Researcher: The target is the bacterial protein YhfA: MADKITTQWKGNMLFESDNPSGNSVLMDTSPQNGGNYDGLGPKAMMLSSLAGCSGLDIISILNKMKTSVADFKMEVVGELTEQHPKYYHSVKVDYHFYGTDLDENKIQRAVDLSVETYCGVMEMFRRFAKVETNTYFHSS

The starting binder is a nanobody, numbered sequentially rather than by an antibody scheme: QVQLQESGGGLVQPGGSLRLSCAASGDISKYFLSGWYRQSPGKQRELVATIFSDGSTYHVYSVKGRFTISRENAKNAWYLQMNSLKPEDTGVYYCHAMDDDLEESWGQGTQVTVSS

The two are predicted to dock like this:
């Protein structure tokens, strides 16, 4: 099975890409590079995709474990190579969970299942970058 | 303590089919996930497919469209239907499960050999 997307040039440096979901995103570049910041930077979208793919796994698994959290965010830091072509050679994903009486063992297991097994974007990143993940638990 | 036993392995020609069964010695309704792993000669054990307690499934890319995992709680069993088998599918297949307390169970393994 294959997914298809169409990315359409909209003038200047602006591109619009569809998605199998029926939604779309705009991509653009900085004013220094001739754009207007009217869309997401394509390379940084890879970091957003990593977080999104992993986060969807984690929430799905937590639901199956009947375990809930009050809030959840991810912070992803990618380091680009110094030489062209510049790509992310290392990434760090920090998972932050918030709530009272968090079941840290089940939450950590859900993170591990995503990172090690189910997240396809994580697997893609491991093939070209060093990947580090950390999990943090916060009262409320 | 629940024990898992695989069956249905064997020798098959490329393009053929096999159906693996995992029989559990006790109630499997407590397992939030059940699945199959395989170990090919000279390689690490790798996930093949998972079925969760809510019926959702996951198949690794290399088997997607060819293999189908299923589960029958009433029979304390889950299965792997393997179609369009390739030599690369050769290995020892292990059933696996994890319960709500994060306790894991593994089977002893069944050999699948795909050879022309």
């Amino acid at each position: 099975m294959a997914d298809k997307i169409t990315t359409q040039w909209k003038g200047n440096m602006l591109f619009e890409s569809d998605n199998p979901s029926g939604n779309s995103v705009l991509m653009d570049t900085s004013p220094q590079n001739g754009g207007n910041y009217d869309g997401l930077g394509p390379k940084a979208m890879m970091l957003s995709s990593l977080a999104g793919c992993s986060g969807l796994d984690i929430i799905s698994i937590l639901n199956k474990m009947k375990t809930s959290v009050a809030d959840f965010k991810m912070e992803v830091v990618g380091e680009l190579t110094e030489q062209h072509p510049k790509y992310y050679h290392s990434v760090k994903v920090d998972y932050h969970f918030y709530g009272t009486d968090l079941d840290e063992n089940k939450i950590q297991r859900a993170v591990d299942l995503s990172v090690e097994t189910y997240c396809g974007v994580m697997e893609m990143f491991r093939r070209f970058a060093k990947v580090e993940t950390n999990t943090y638990f916060h009262s409320s | 303590q629940v024990q898992l036993q695989e069956s249905g392995g064997g020798l098959v020609q490329p393009g053929g089919s096999l159906r693996l069964s995992c029989a559990a010695s006790g109630d499997i309704s407590k397992y939030f996930l059940s699945g199959w792993y395989r170990q090919s000669p000279g390689k690490q054990r790798e996930l093949v497919a998972t079925i969760f307690s809510d019926g959702s499934t996951y198949h690794v890319y290399s088997v997607k469209g060819r293999f189908t995992i299923s589960r029958e709680n009433a029979k304390n069993a889950w299965y792997l239907q393997m179609n369009s088998l390739k030599p690369e599918d050769t290995g020892v297949y292990y059933c696996h499960a994890m319960d709500d307390d994060l306790e894991e169970s593994w089977g002893q393994g069944t050999q699948v050999t795909v050879s022309s």

Where does it sit?

Modeller: Against a helical surface that includes the target's Lys64, Met65, Lys106, Arg109 and Tyr118. All structures and outcomes here are computed, and none is measured. Each design is compared with the reference, the best so far.

Researcher: What happens with Ser56Thr in CDR2 and Leu102Gly in CDR3?

Modeller: The pair is predicted to bind much worse, with no reliable pose. The binder's Ser56 only grazes the target's Lys64, while Leu102 rests against the target's Asn105, Lys106 and Arg109. Glycine removes that side chain, a plausible cause, though the swaps aren't separated.

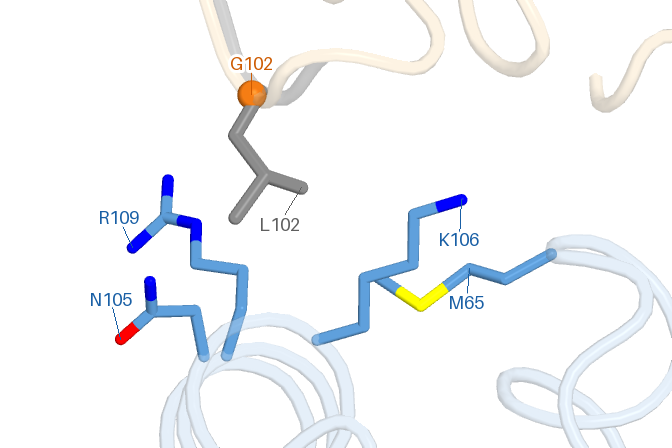
Leu102Gly overlaid on the reference pose, with the old side chain gray, the new residue orange, and target Met65, Asn105, Lys106 and Arg109 blue. Throughout, dashed lines are the polar contacts of just the one model drawn; the description keeps to bonds found in a majority of the models.

Researcher: And Phe52Glu, in CDR2?

Modeller: Predicted binding is greatly reduced, and the placement becomes uncertain. The binder's Phe52 lies against the target's Lys64 and Tyr118. An acid could pair with the lysine, but probably cannot replace the ring's broad nonpolar surface.

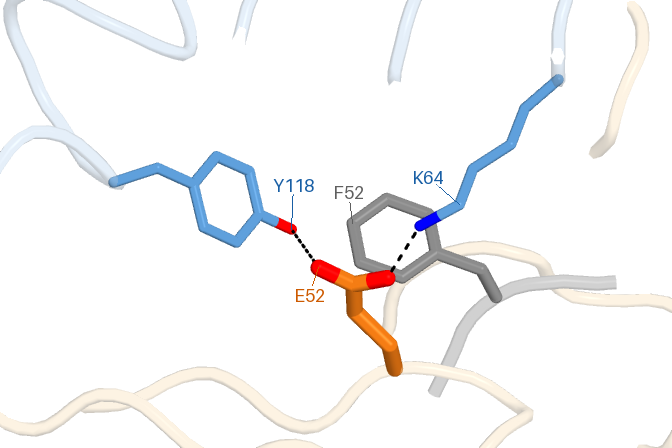
Phe52Glu with target Lys64 and Tyr118.

Researcher: What about Leu102Ser alone?

Modeller: The modelled interaction gets much weaker, leaving no dependable pose. The target's Lys106 and Arg109 have hydrocarbon stems beneath their charged tips, which leucine can cover. Serine seems too small and polar for that.

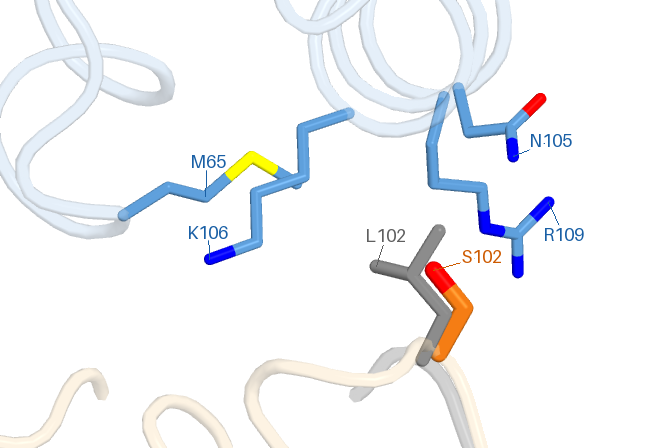
Leu102Ser overlaid on the reference pose, with target Met65, Asn105, Lys106 and Arg109.

Researcher: Asp54Asn with Ser56Ala, both in CDR2?

Modeller: This design is predicted to bind far worse and cannot be placed with confidence. The binder's Asp54 forms a salt bridge with the target's Lys64, which neutral asparagine cannot do. That may matter more than trimming the peripheral serine, but neither swap appears alone.

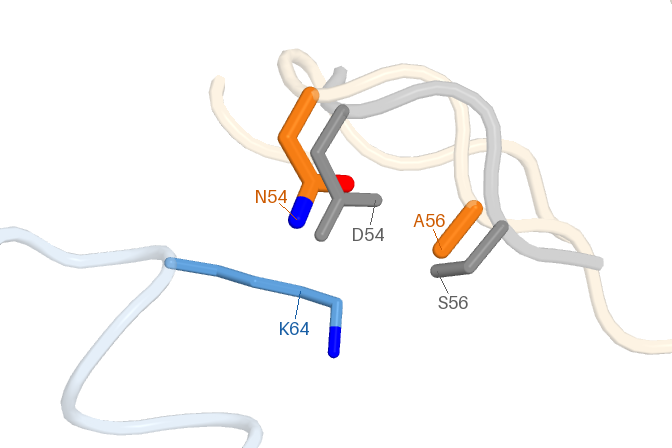
Asp54Asn and Ser56Ala with target Lys64.

Researcher: How does Met98Tyr fare in CDR3?

Modeller: Predicted binding is reduced, and the pose is doubtful. The binder's flexible Met98 lies against the target's Arg109; a rigid, bulky ring may fit that space poorly.

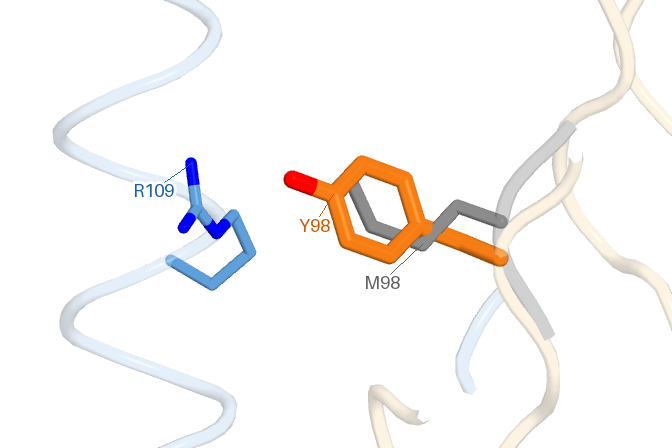
Met98Tyr with target Arg109.

Researcher: And Leu102Ala?

Modeller: It is predicted to bind worse, without a trustworthy pose. Alanine is nonpolar, but presumably too short to span the target's Asn105, Lys106 and Arg109. Together with serine, it suggests that size matters here.

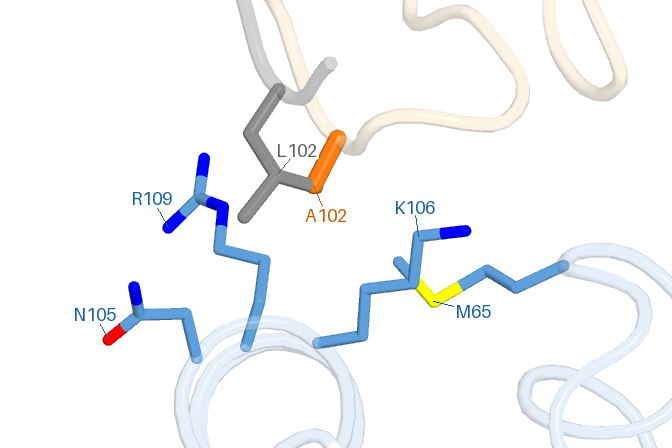
Leu102Ala with target Met65, Asn105, Lys106 and Arg109.

Researcher: Phe32Pro in CDR1, together with Met98Leu?

Modeller: Predicted binding is sharply reduced, and no clear pose emerges. Proline removes the ring touching the target's Met65 and may distort the loop, while leucine puts a branched chain beside the target's Arg109. Either could be responsible.

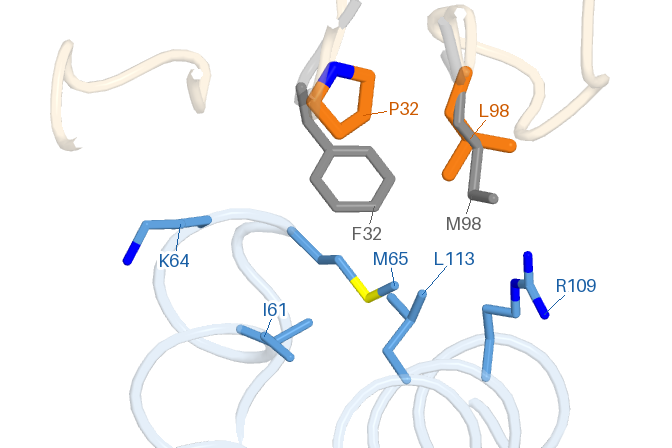
Phe32Pro and Met98Leu overlaid on the reference pose, with target Ile61, Lys64, Met65, Arg109 and Leu113.

Researcher: What does Tyr58Ile do in CDR2?

Modeller: Predicted binding is essentially unchanged. Isoleucine touches the target's Tyr118 as tyrosine does, so a ring seems dispensable here. The starting design remains the reference.

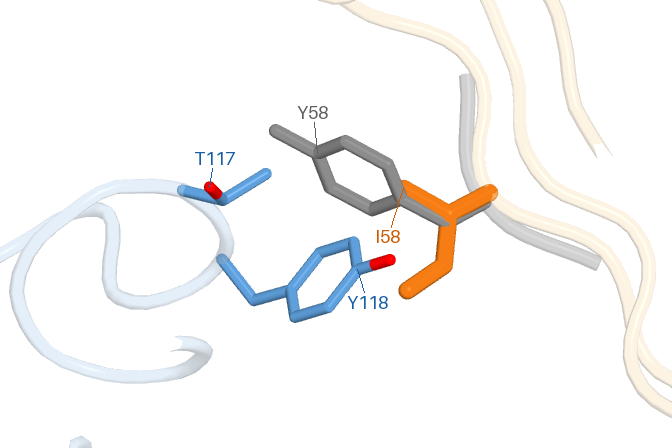
Tyr58Ile with target Thr117 and Tyr118.

Researcher: And Met98Glu?

Modeller: The modelled interaction gets stronger. Glutamate has roughly methionine's reach and turns a simple contact with the target's Arg109 into a salt bridge, which likely explains the gain. The binder's Glu104 loses its own bridge to that arginine. Elsewhere, the binder's Phe32 gains the target's Leu113, and framework Leu47 loses the target's Thr117. This becomes the reference.

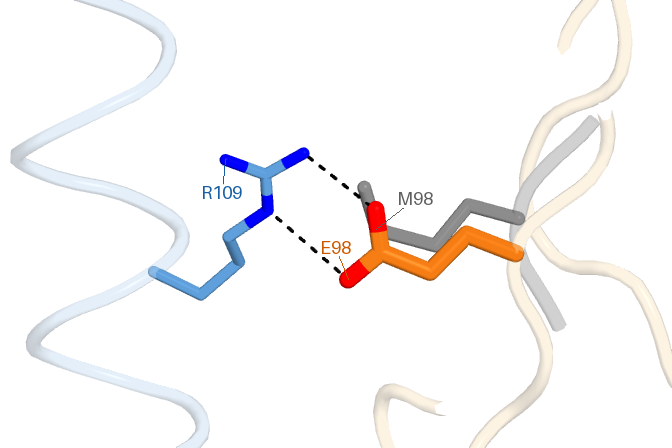
Met98Glu with target Arg109.

Researcher: Thr50Ser and Asp54Gln, in CDR2?

Modeller: Together they are predicted to bind worse. Serine preserves the hydrogen bond from the binder's position 50 to the target's Tyr118. Glutamine still touches the target's Lys64, but the salt bridge is gone. The missing charge is the likelier cause, though threonine's methyl group is lost too.

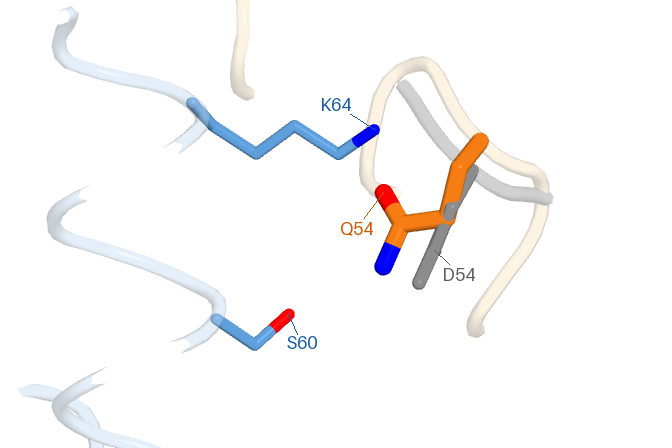
Asp54Gln with target Ser60 and Lys64, the reference binder overlaid on the new pose.

Researcher: What about Tyr58Met?

Modeller: Predicted binding is greatly reduced, with the placement unresolved. In this reference, the binder's Tyr58 touches the target's Thr117 and Tyr118. Methionine is nonpolar like the tolerated isoleucine, although that swap sits in a different reference. The contacts don't explain the difference.

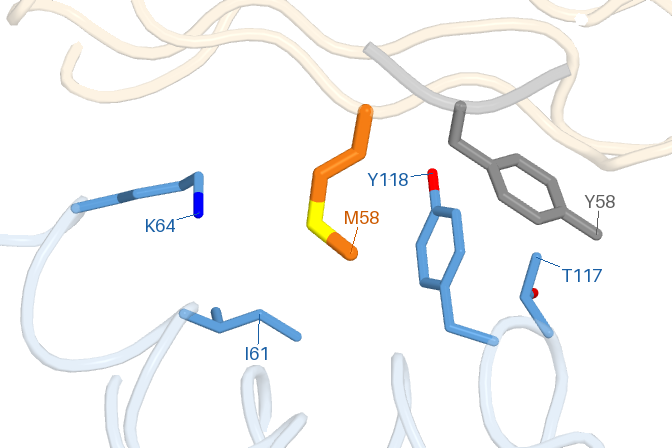
Tyr58Met with target Ile61, Lys64, Thr117 and Tyr118.

Researcher: And Phe52Asp?

Modeller: The modelled interaction gets weaker. Aspartate forms a salt bridge with the target's Lys64, but gives up the ring's packing against that lysine and the target's Tyr118. As with glutamate here, charge seems a poor trade for nonpolar surface.

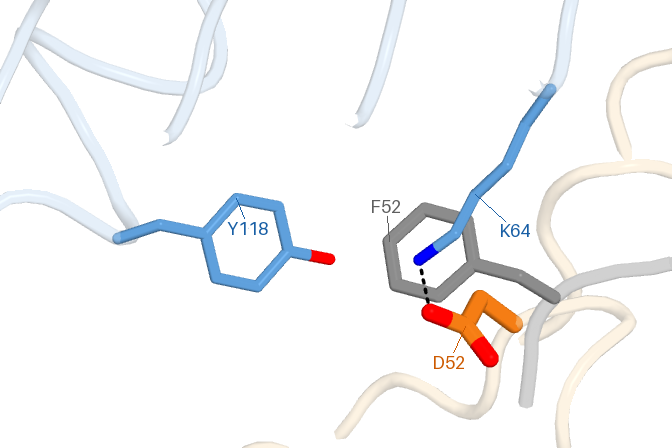
Phe52Asp with target Lys64 and Tyr118.

Researcher: How does Glu98Arg compare?

Modeller: It is predicted to bind much worse, and no pose is convincing. The swap removes the salt bridge and would put a positive charge beside the target's Arg109, so repulsion is a reasonable inference.

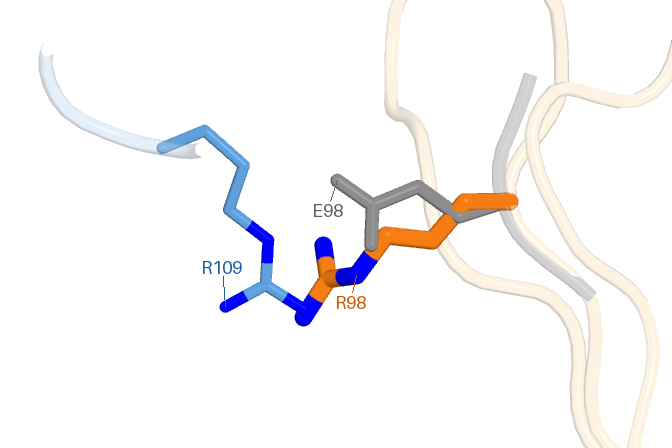
Glu98Arg overlaid on the reference pose, with target Arg109.

Researcher: Thr50Tyr combined with Glu98Asn?

Modeller: The modelled interaction gets far weaker, and its geometry is uncertain. Tyrosine may crowd the spot where threonine hydrogen-bonds to the target's Tyr118, while asparagine cannot keep the salt bridge to the target's Arg109. Their effects can't be told apart.

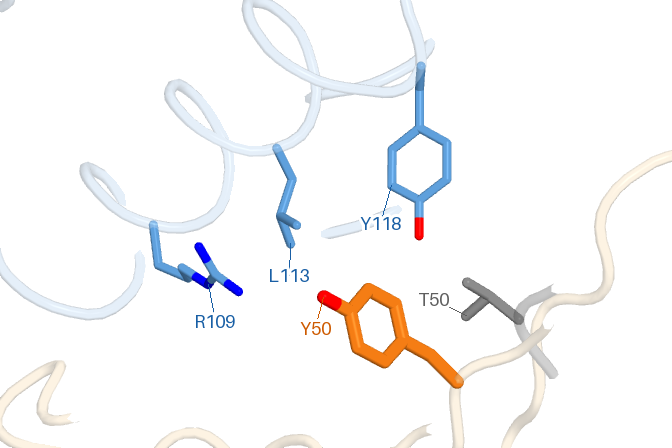
Thr50Tyr with target Arg109, Leu113 and Tyr118.

Researcher: What about Phe52Trp?

Modeller: Predicted binding is improved. Tryptophan keeps the contacts with the target's Lys64 and Tyr118 and also reaches its Ile61, so the larger ring probably covers more nonpolar surface. The binder's Leu33 takes over from Phe32 against the target's Leu113, and the binder's Asp100 loses a backbone hydrogen bond to the target's Lys106. The new reference carries Trp52 and Glu98.

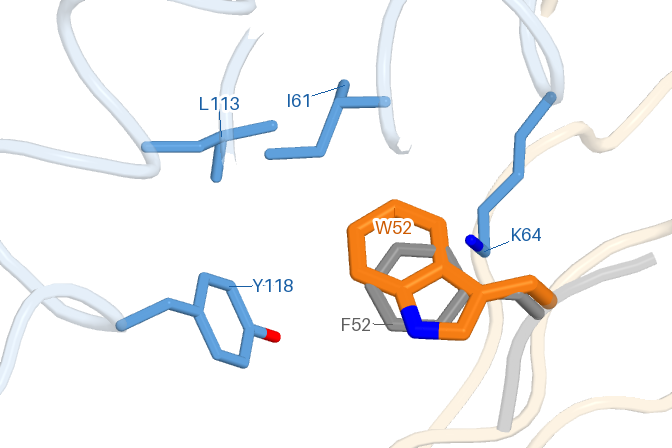
Phe52Trp with target Ile61, Lys64, Leu113 and Tyr118.

Researcher: Leu33Arg in CDR1, with Ser53Asn in CDR2?

Modeller: This pair is predicted to bind better. Arginine retains leucine's contact with the target's Leu113 and adds a hydrogen bond to the target's Tyr118, despite bringing a like charge near its Arg109. Asparagine hydrogen-bonds to the backbone of the target's Lys64, a residue serine only brushes. The binder's Phe32 regains the target's Leu113, and its Glu104 again bridges to the target's Arg109. Both swaps are kept, though neither can be credited alone.

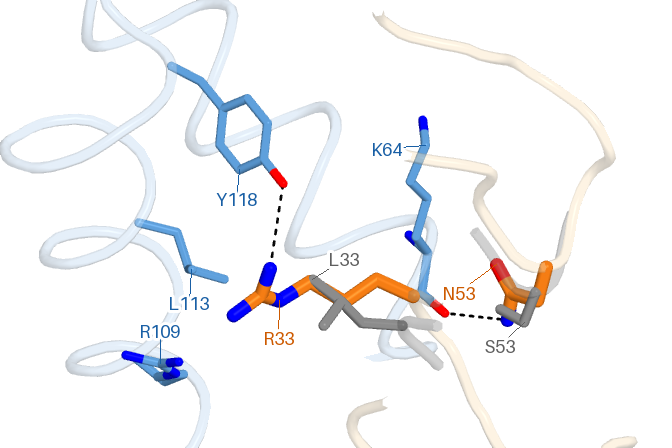
Leu33Arg and Ser53Asn with target Lys64, Arg109, Leu113 and Tyr118.

Researcher: Which design is best overall?

Modeller: That last one, carrying Leu33Arg, Phe52Trp, Ser53Asn and Met98Glu. It is predicted to bind far better than the start, with a confidently modelled interface: QVQLQESGGGLVQPGGSLRLSCAASGDISKYFRSGWYRQSPGKQRELVATIWNDGSTYHVYSVKGRFTISRENAKNAWYLQMNSLKPEDTGVYYCHAEDDDLEESWGQGTQVTVSS

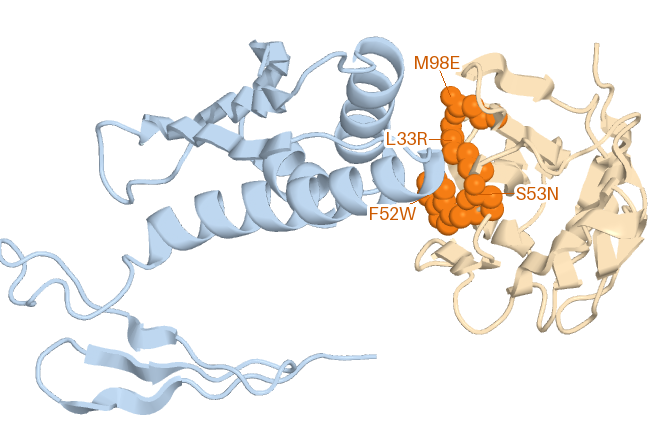
The final complex, with the target pale blue, the binder pale orange, and side chains that differ from the start as orange spheres.

Researcher: So what does this target want from a binder?

Modeller: The predictions favor nonpolar coverage supported by well-placed acids. On the binder, that means a large aromatic at 52 against the target's Ile61, Lys64 and Tyr118, leucine at 102 across the target's Asn105, Lys106 and Arg109, and glutamate at 98 facing that arginine.

Less certainly, since the evidence comes from paired swaps, they favor the binder's Asp54 for the target's Lys64, Phe32 for its Met65 and Leu113, a small hydroxyl side chain at 50 for its Tyr118, and Arg33 with Asn53 for added hydrogen bonds.

They argue against shrinking the binder's position 102, trading the ring at 52 for an acid, or putting arginine or tyrosine at 98. At 58, isoleucine appears tolerated, but methionine is one to avoid.